Client: The target is bacterial ATP-dependent nuclease, subunit A: MRGILDGYLLYKDRIVLFDYKTDRYDDPSQLIDRYRGQLALYGEALSRAYSIENIEKYLILLGKDEVQVVKV

My starting nanobody, numbered sequentially along its chain, is: EVQLVESGGGLVQTGDSLRLSCAASGSTDIILLSAWFRQAPGKQRELVARVRNDGDPAYADFAKVRFTISRDTAKQTVYLQMSSLRPEDTAVYYCAVANYAGPYWGQGTQVTVSS

Predicted complex (target, then binder):
């Protein structure tokens, strides 16, 4: 489970896919661009497995002095 | 919406132990990350420890030996157990958590370690 995908939450009508990142970053959009494709592939696999089309994807970013949550 | 209440700070002596608590309320969404930060006078805020929703902890170098982060999911509470306290641990300690809707911060609790 660890690596690109850290986990998901299963709801009745949606799946919430999330990943944790601790890299230093000046611009969150660069981080989002790097991981968007991989999260989309995992989301499609989960969607098929559970027959749920609504997939929400999030990155949880932990820096040295801040926490952010970014929707992908 | 998540509201955080920190407690457990105070004035202690060098060598003492202290447990900080951070109780979360207001939302039923699962908390994916819980963390403690601290800010000493005149310094930048710095990460002390974090724990992920699967229980995986990580620590700043200064905290690895002396501090333990943990959580009690039944009480929706995250803890920071601090041992062998030193004057340089004097700071306001902040709790932060994140769910998918965003991060939330507590108001901070003061820890003062006298020599």
């Amino acid at each position: 489970m660890r690596g690109i995908l850290d986990g998901y939450l299963l709801y009745k009508d949606r799946i919430v896919l999330f990943d944790y990142k601790t890299d230093r970053y000046d611009d969150p959009s660069q981080l989002i661009d790097r991981y968007r494709g991989q999260l989309a592939l995992y989301g499609e696999a989960l969607s098929r497995a559970y027959s749920i089309e609504n997939i929400e994807k999030y990155l949880i970013l932990l820096g040295k002095d801040e926490v952010q949550v970014v929707k992908v | 919406e998540v509201q955080l209440v920190e407690s457990g700070g105070g004035l202690v002596q060098t060598g003492d132990s202290l447990r900080l608590s951070c109780a979360a309320s207001g939302s039923t969404d699962i908390i994916l990350l819980s963390a403690w930060f601290r800010q000493a006078p005149g310094k930048q805020r710095e990460l002390v420890a974090r724990v992920r929703n699967d229980g995986d902890p990580a620590y700043a170098d200064f905290a690895k030996v002396r501090f333990t982060i943990s959580r009690d999911t039944a009480k929706q509470t995250v803890y920071l157990q601090m041992s062998s306290l030193r004057p340089e641990d004097t700071a306001v300690y902040y709790c932060a958590v994140a769910n998918y809707a965003g991060p939330y911060w507590g108001q901070g609790t003061q820890v003062t370690v006298s020599s």

Consultant: All structures and binding effects here are computed, not measured.

Client: Is binding gained or reduced with N99E and G102L in the binder?

Consultant: Greatly reduced, in the prediction. Both original CDR3 residues only graze target V69, and the variant has no reliably modelled position. The added charge or bulk may fit poorly, but their effects can't be separated. The starting design stays.

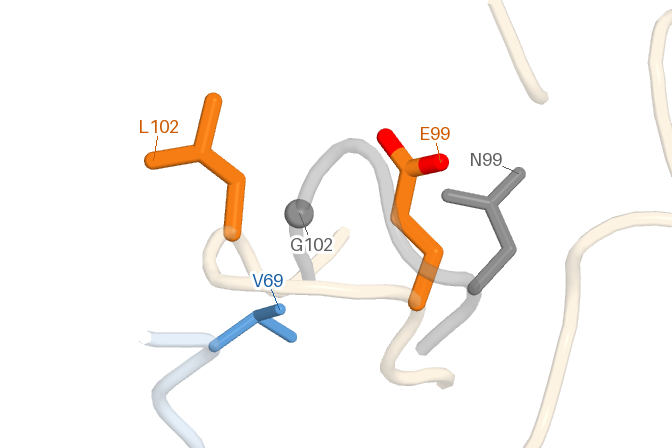
N99E and G102L overlaid on the earlier pose near target V69, with old side chains gray, new ones orange and target residues blue. In every panel, a dashed line is a polar contact in that particular model; the discussion ignores those that don't recur across predictions.

Client: Does the binder bind the target better with L33F and N99G?

Consultant: No, it's predicted to be far worse. Binder L33, in CDR1, rests against target Y20, I60 and L62, and no convincing complex emerges after this step. A rigid phenyl ring may crowd that hydrophobic patch, or glycine may loosen CDR3.

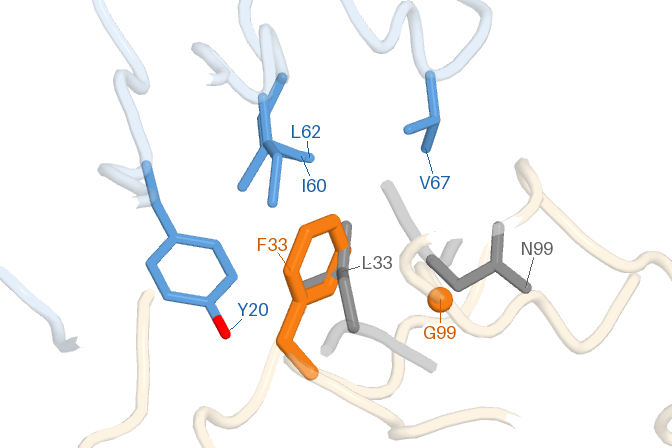
L33F and N99G, with target Y20, I60, L62 and V67.

Client: Is L33V with A96H something I'd regret ordering, binding-wise?

Consultant: Probably; predicted binding gets worse. Valine keeps target L62 and gains V67, but loses Y20 and I60. In CDR3, alanine only brushes target V67, whereas histidine meets E66 and V67 and hydrogen-bonds to the V67 backbone. Despite further gains nearby, binder F37 loses target E66 and V67, and binder R45 loses its hydrogen bond to the target D65 backbone. The new contacts apparently don't repay those losses.

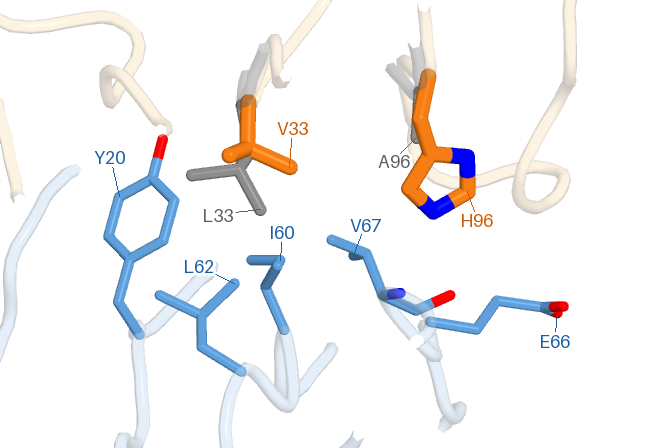
L33V and A96H, with target Y20, I60, L62, E66 and V67.

Client: How would D56G and G102L change the binder's engagement with the target?

Consultant: They sharply weaken predicted engagement, leaving no dependable pose. Binder D56, in CDR2, has no lasting target contact, and binder G102 only skims target V69. G102L features in both this setback and the first, which makes it a suspect, but neither step isolates it.

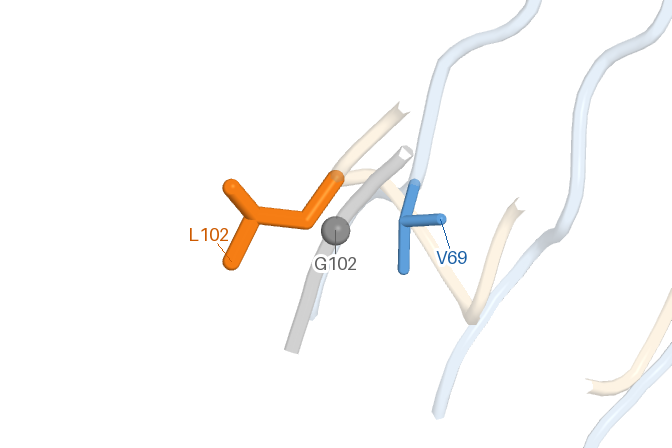
G102L overlaid on the earlier pose, beside target V69.

Client: Is binding gained or reduced with R50K?

Consultant: Heavily reduced, by the prediction. Binder R50, in CDR2, lies against target L62, and with lysine the binder can't be placed reliably. Both are positively charged, so arginine's reach or flat guanidinium group probably matters here.

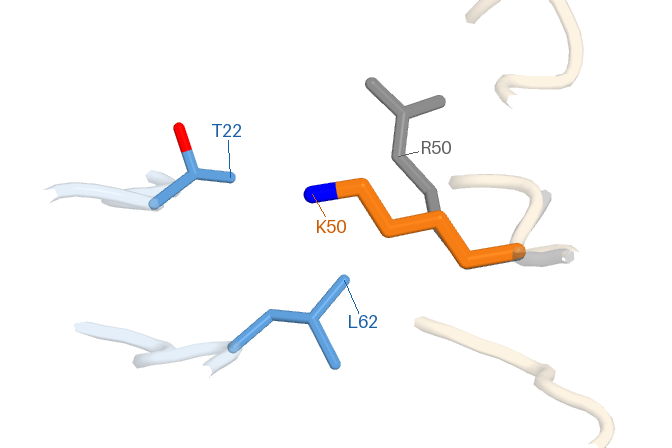
R50K overlaid on the earlier pose, with target T22 and L62.

Client: Does the binder bind better with A98G?

Consultant: No, it's expected to bind worse. Binder A98, in CDR3, lightly touches target I60, V67 and V69. With glycine, the binder sits differently and this residue just grazes target Y20. The methyl group may fill a small space or steady the loop.

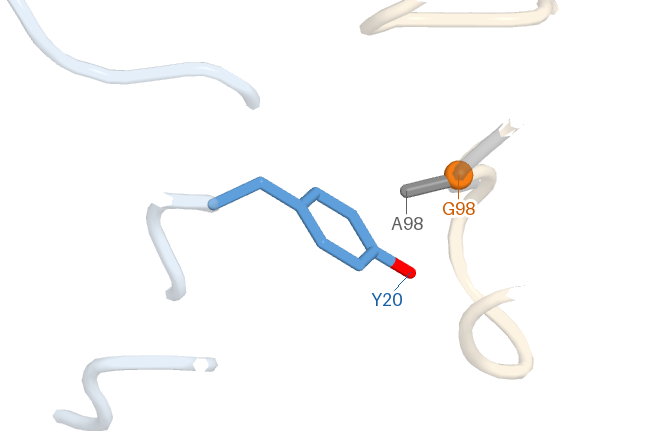
A98G near target Y20, with the old binder overlaid on the new pose.

Client: Would I regret ordering N53R with Y100R?

Consultant: Probably; predicted binding gets much worse, with no trustworthy pose. Binder N53 makes a backbone hydrogen bond with target Y20, while binder Y100 rests on target V16 and Y58 and hydrogen-bonds to R14. An arginine near target R14 could be repelled, though either mutation may be responsible.

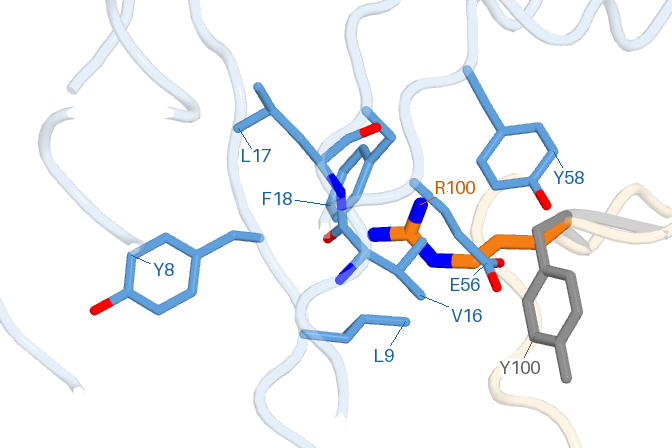
Y100R overlaid on the earlier pose, with target residues including V16, F18 and Y58.

Client: How would L33M and R52K change engagement?

Consultant: They leave predicted engagement about unchanged. Flexible, hydrophobic methionine keeps leucine's contacts with target Y20, I60 and L62 and adds V67. In CDR2, lysine lies against target Y20 as arginine does, and forms a salt bridge with target D6. The extra contacts bring no clear benefit, so the starting design remains the best design so far.

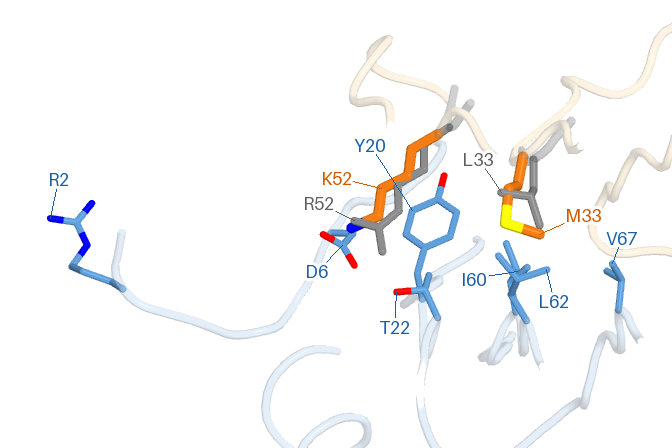
L33M and R52K, with target residues including D6, Y20, I60, L62 and V67.

Client: Is binding gained or reduced with N53L and D54S?

Consultant: Gained, in the prediction, and both CDR2 mutations carry forward into the best design so far. Leucine preserves the backbone hydrogen bond with target Y20 and adds packing against target F18. Serine gives up aspartate's salt bridge with target R2 and finds no steady partner. Covering an aromatic ring with a nonpolar side chain plausibly outweighs that loss, although neither mutation is tested alone.

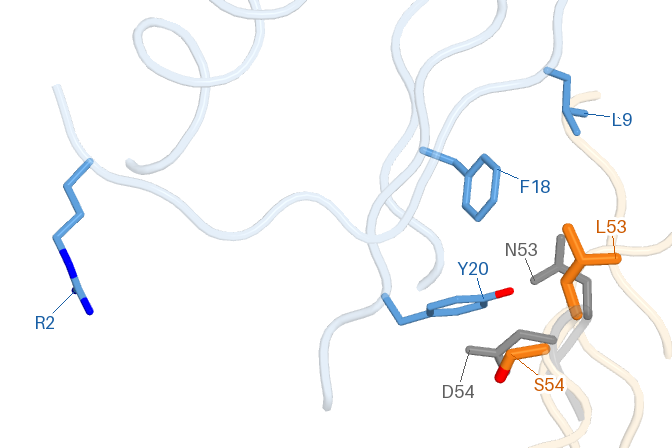
N53L and D54S, with target R2, L9, F18 and Y20.

Client: Does that new design bind better with G102M?

Consultant: No, it's predicted to bind about the same, so G102 stays. Methionine, like glycine, only brushes target V69. This position can evidently accept a long side chain, so size alone is unlikely to explain the steps containing G102L.

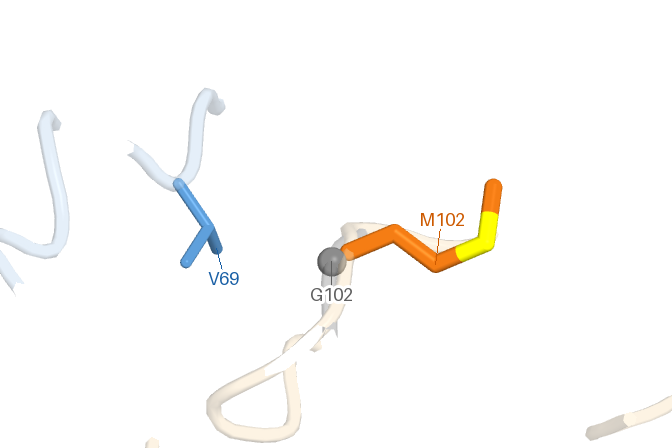
G102M beside target V69.

Client: Is I30F with R50V an order I'd regret?

Consultant: Probably; modelled binding gets worse. In CDR1, the mutation trades isoleucine's contact with target L9 for phenylalanine's with target Y11. Binder V50 still meets target L62, and binder L53 picks up target L9. However, binder L33 and F37 both lose target L62, and binder W105 loses target E66. Looser packing around L62 may be the cost, whichever mutation causes it.

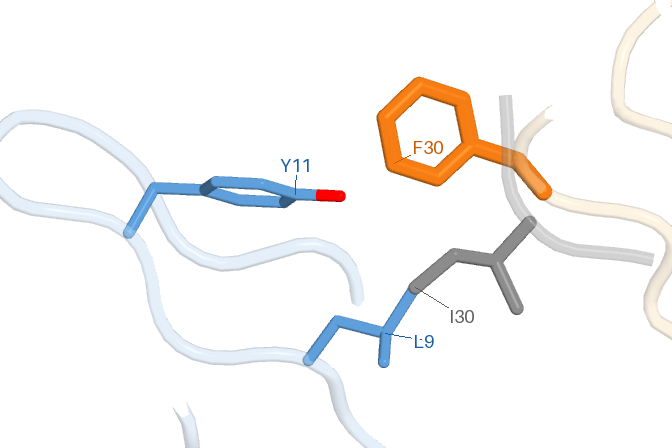
I30F with target L9 and Y11.

Client: How would L32G change engagement?

Consultant: It weakens predicted engagement severely. Binder L32, in CDR1, nestles against target F18 and I60 and makes a backbone hydrogen bond with target Y20. With glycine, no credible complex appears. Removing the side chain probably uncovers that hydrophobic surface and may also loosen the bonded backbone.

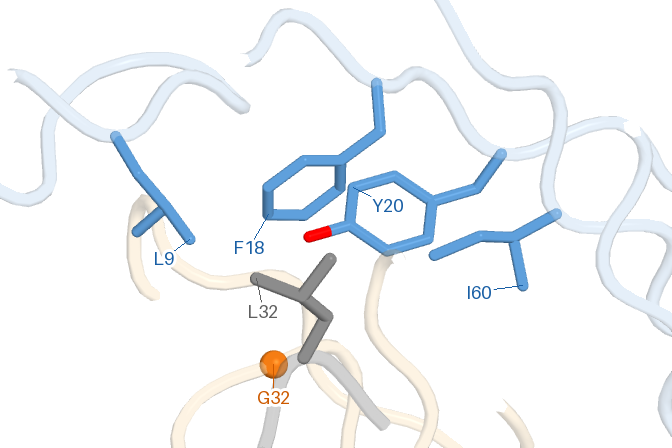
L32G with target L9, F18, Y20 and I60.

Client: Is binding gained or reduced with A98E?

Consultant: The prediction has it greatly reduced, with the binder's placement uncertain. Alanine sits at the edge of target I60, V67 and V69, all nonpolar. Glutamate would likely have to shed water there with no positive partner to compensate. Together with A98G, this suggests a preference for a small nonpolar side chain.

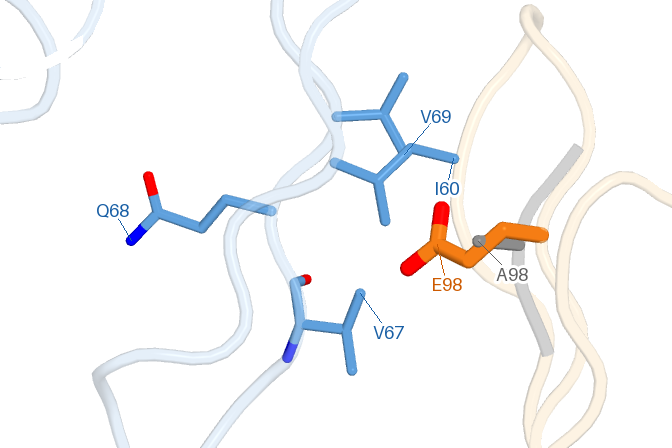
A98E with target I60, V67, Q68 and V69.

Client: Does the binder bind better with P103I?

Consultant: No, predicted binding is far worse. Binder P103, in CDR3, leans on target V67, and the isoleucine variant has no reliable pose. Isoleucine is also nonpolar, so proline's compact ring or its restraint on the backbone is probably what counts.

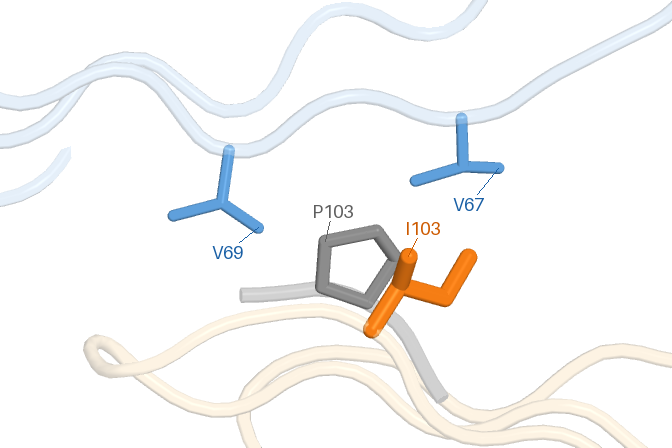
P103I with target V67 and V69.

Client: Would I regret ordering L33I with R52E?

Consultant: Probably; binding is expected to get worse. Isoleucine keeps target Y20 and L62 but loses I60, and the binder's framework residues F37 and L47 lose target L62. Glutamate still lies against target Y20. Isoleucine's branching near the backbone may fit poorly, as valine's might, or the negative charge may be unwelcome near target D6.

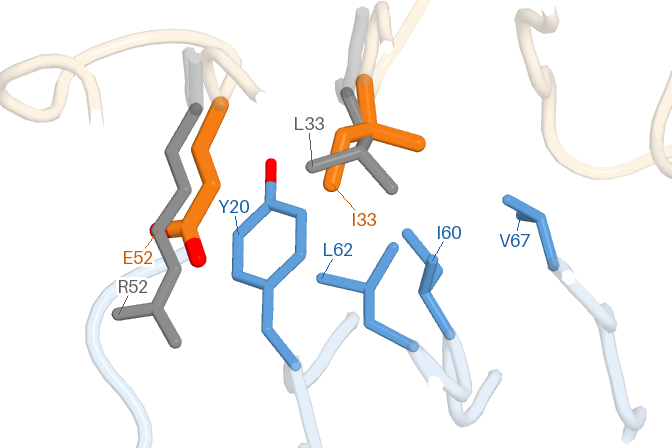
L33I and R52E, with target Y20, I60, L62 and V67.

Client: How would L53I and G102V change engagement?

Consultant: They greatly weaken modelled engagement. Beforehand, binder L53 covers target F18 and has a backbone hydrogen bond with target Y20, while binder G102 skims target V69. Afterwards, no pose is dependable. Both new residues branch at the beta carbon, which could strain their loops, but the contacts don't reveal which matters.

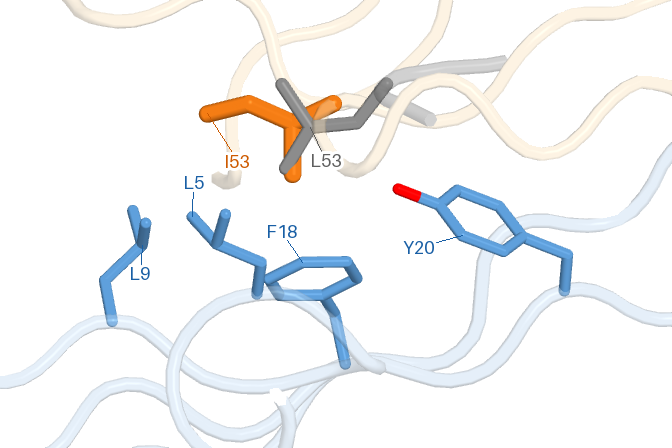
L53I with target L5, L9, F18 and Y20.

Client: Is binding gained or reduced with L33G and P103R?

Consultant: Sharply reduced, in the prediction, with no convincing complex. Glycine removes the side chain that meets target Y20, I60 and L62, while arginine puts a charge where proline meets target V67. Either could plausibly disrupt this hydrophobic interface.

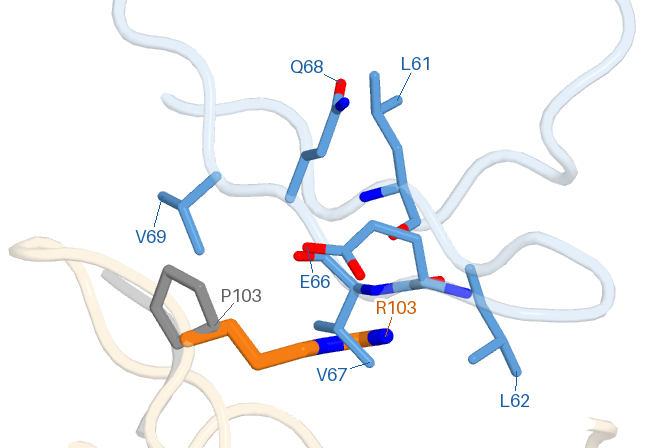
P103R overlaid on the earlier pose, with target residues including E66, V67 and V69.

Client: Does the binder bind better with Y100V?

Consultant: Yes, it's predicted to bind better, and the mutation is kept. Going into this step, binder Y100 in CDR3 contacts only target Y58, no longer R14 or V16. Valine keeps the Y58 contact. A compact nonpolar group may be easier to accommodate, but the contacts alone don't explain the gain.

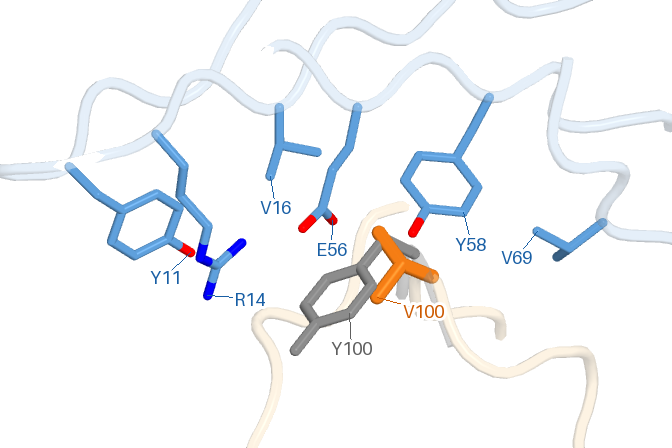
Y100V with target residues including R14, V16 and Y58.

Client: Which design is best overall?

Consultant: The one carrying N53L, D54S and Y100V, which is predicted to bind far better than the start and has a confidently modelled interface: EVQLVESGGGLVQTGDSLRLSCAASGSTDIILLSAWFRQAPGKQRELVARVRLSGDPAYADFAKVRFTISRDTAKQTVYLQMSSLRPEDTAVYYCAVANVAGPYWGQGTQVTVSS

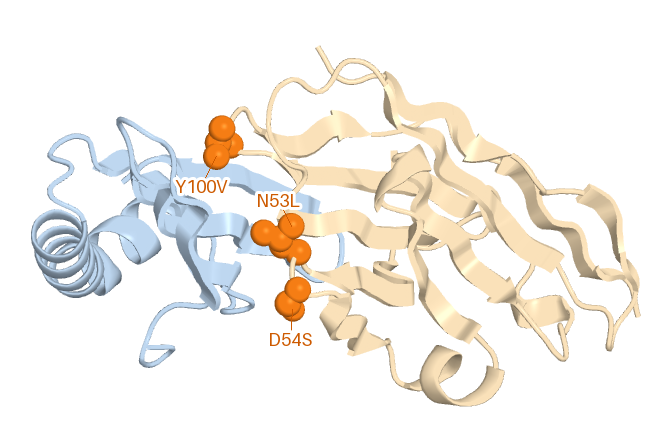
The whole final complex, with the target pale blue, the binder pale orange and the N53L, D54S and Y100V side chains as orange spheres.

Client: What does this target want from a binder?

Consultant: The predictions favor well-fitted nonpolar side chains over its hydrophobic strands. Binder L32 and L53 cover target F18, and each makes a backbone hydrogen bond with target Y20. Binder L33 spans target Y20, I60 and L62, where methionine also appears tolerated. Binder I30 meets target L9.

In CDR2, they favor keeping R50 against target L62, and a positive residue at 52, where the final design's arginine rests on target Y20 and forms a salt bridge with target D6. In CDR3, they favor alanine at 98, valine at 100 against target Y58, and proline at 103 against target V67. The binder's framework residues F37, R45, L47 and W105 hold the target stretch from L62 to V67, though no step tests replacing them.

The predictions argue against glycine at binder position 32 or 98, glutamate at 98, lysine at 50 and isoleucine at 103. With less certainty, because those mutations come paired, they also disfavor glycine, phenylalanine or beta-branched residues at 33, and leucine or valine at 102. Overall, they favor preserving the fit around target F18, Y20, I60, L62 and V67 over simply adding contacts.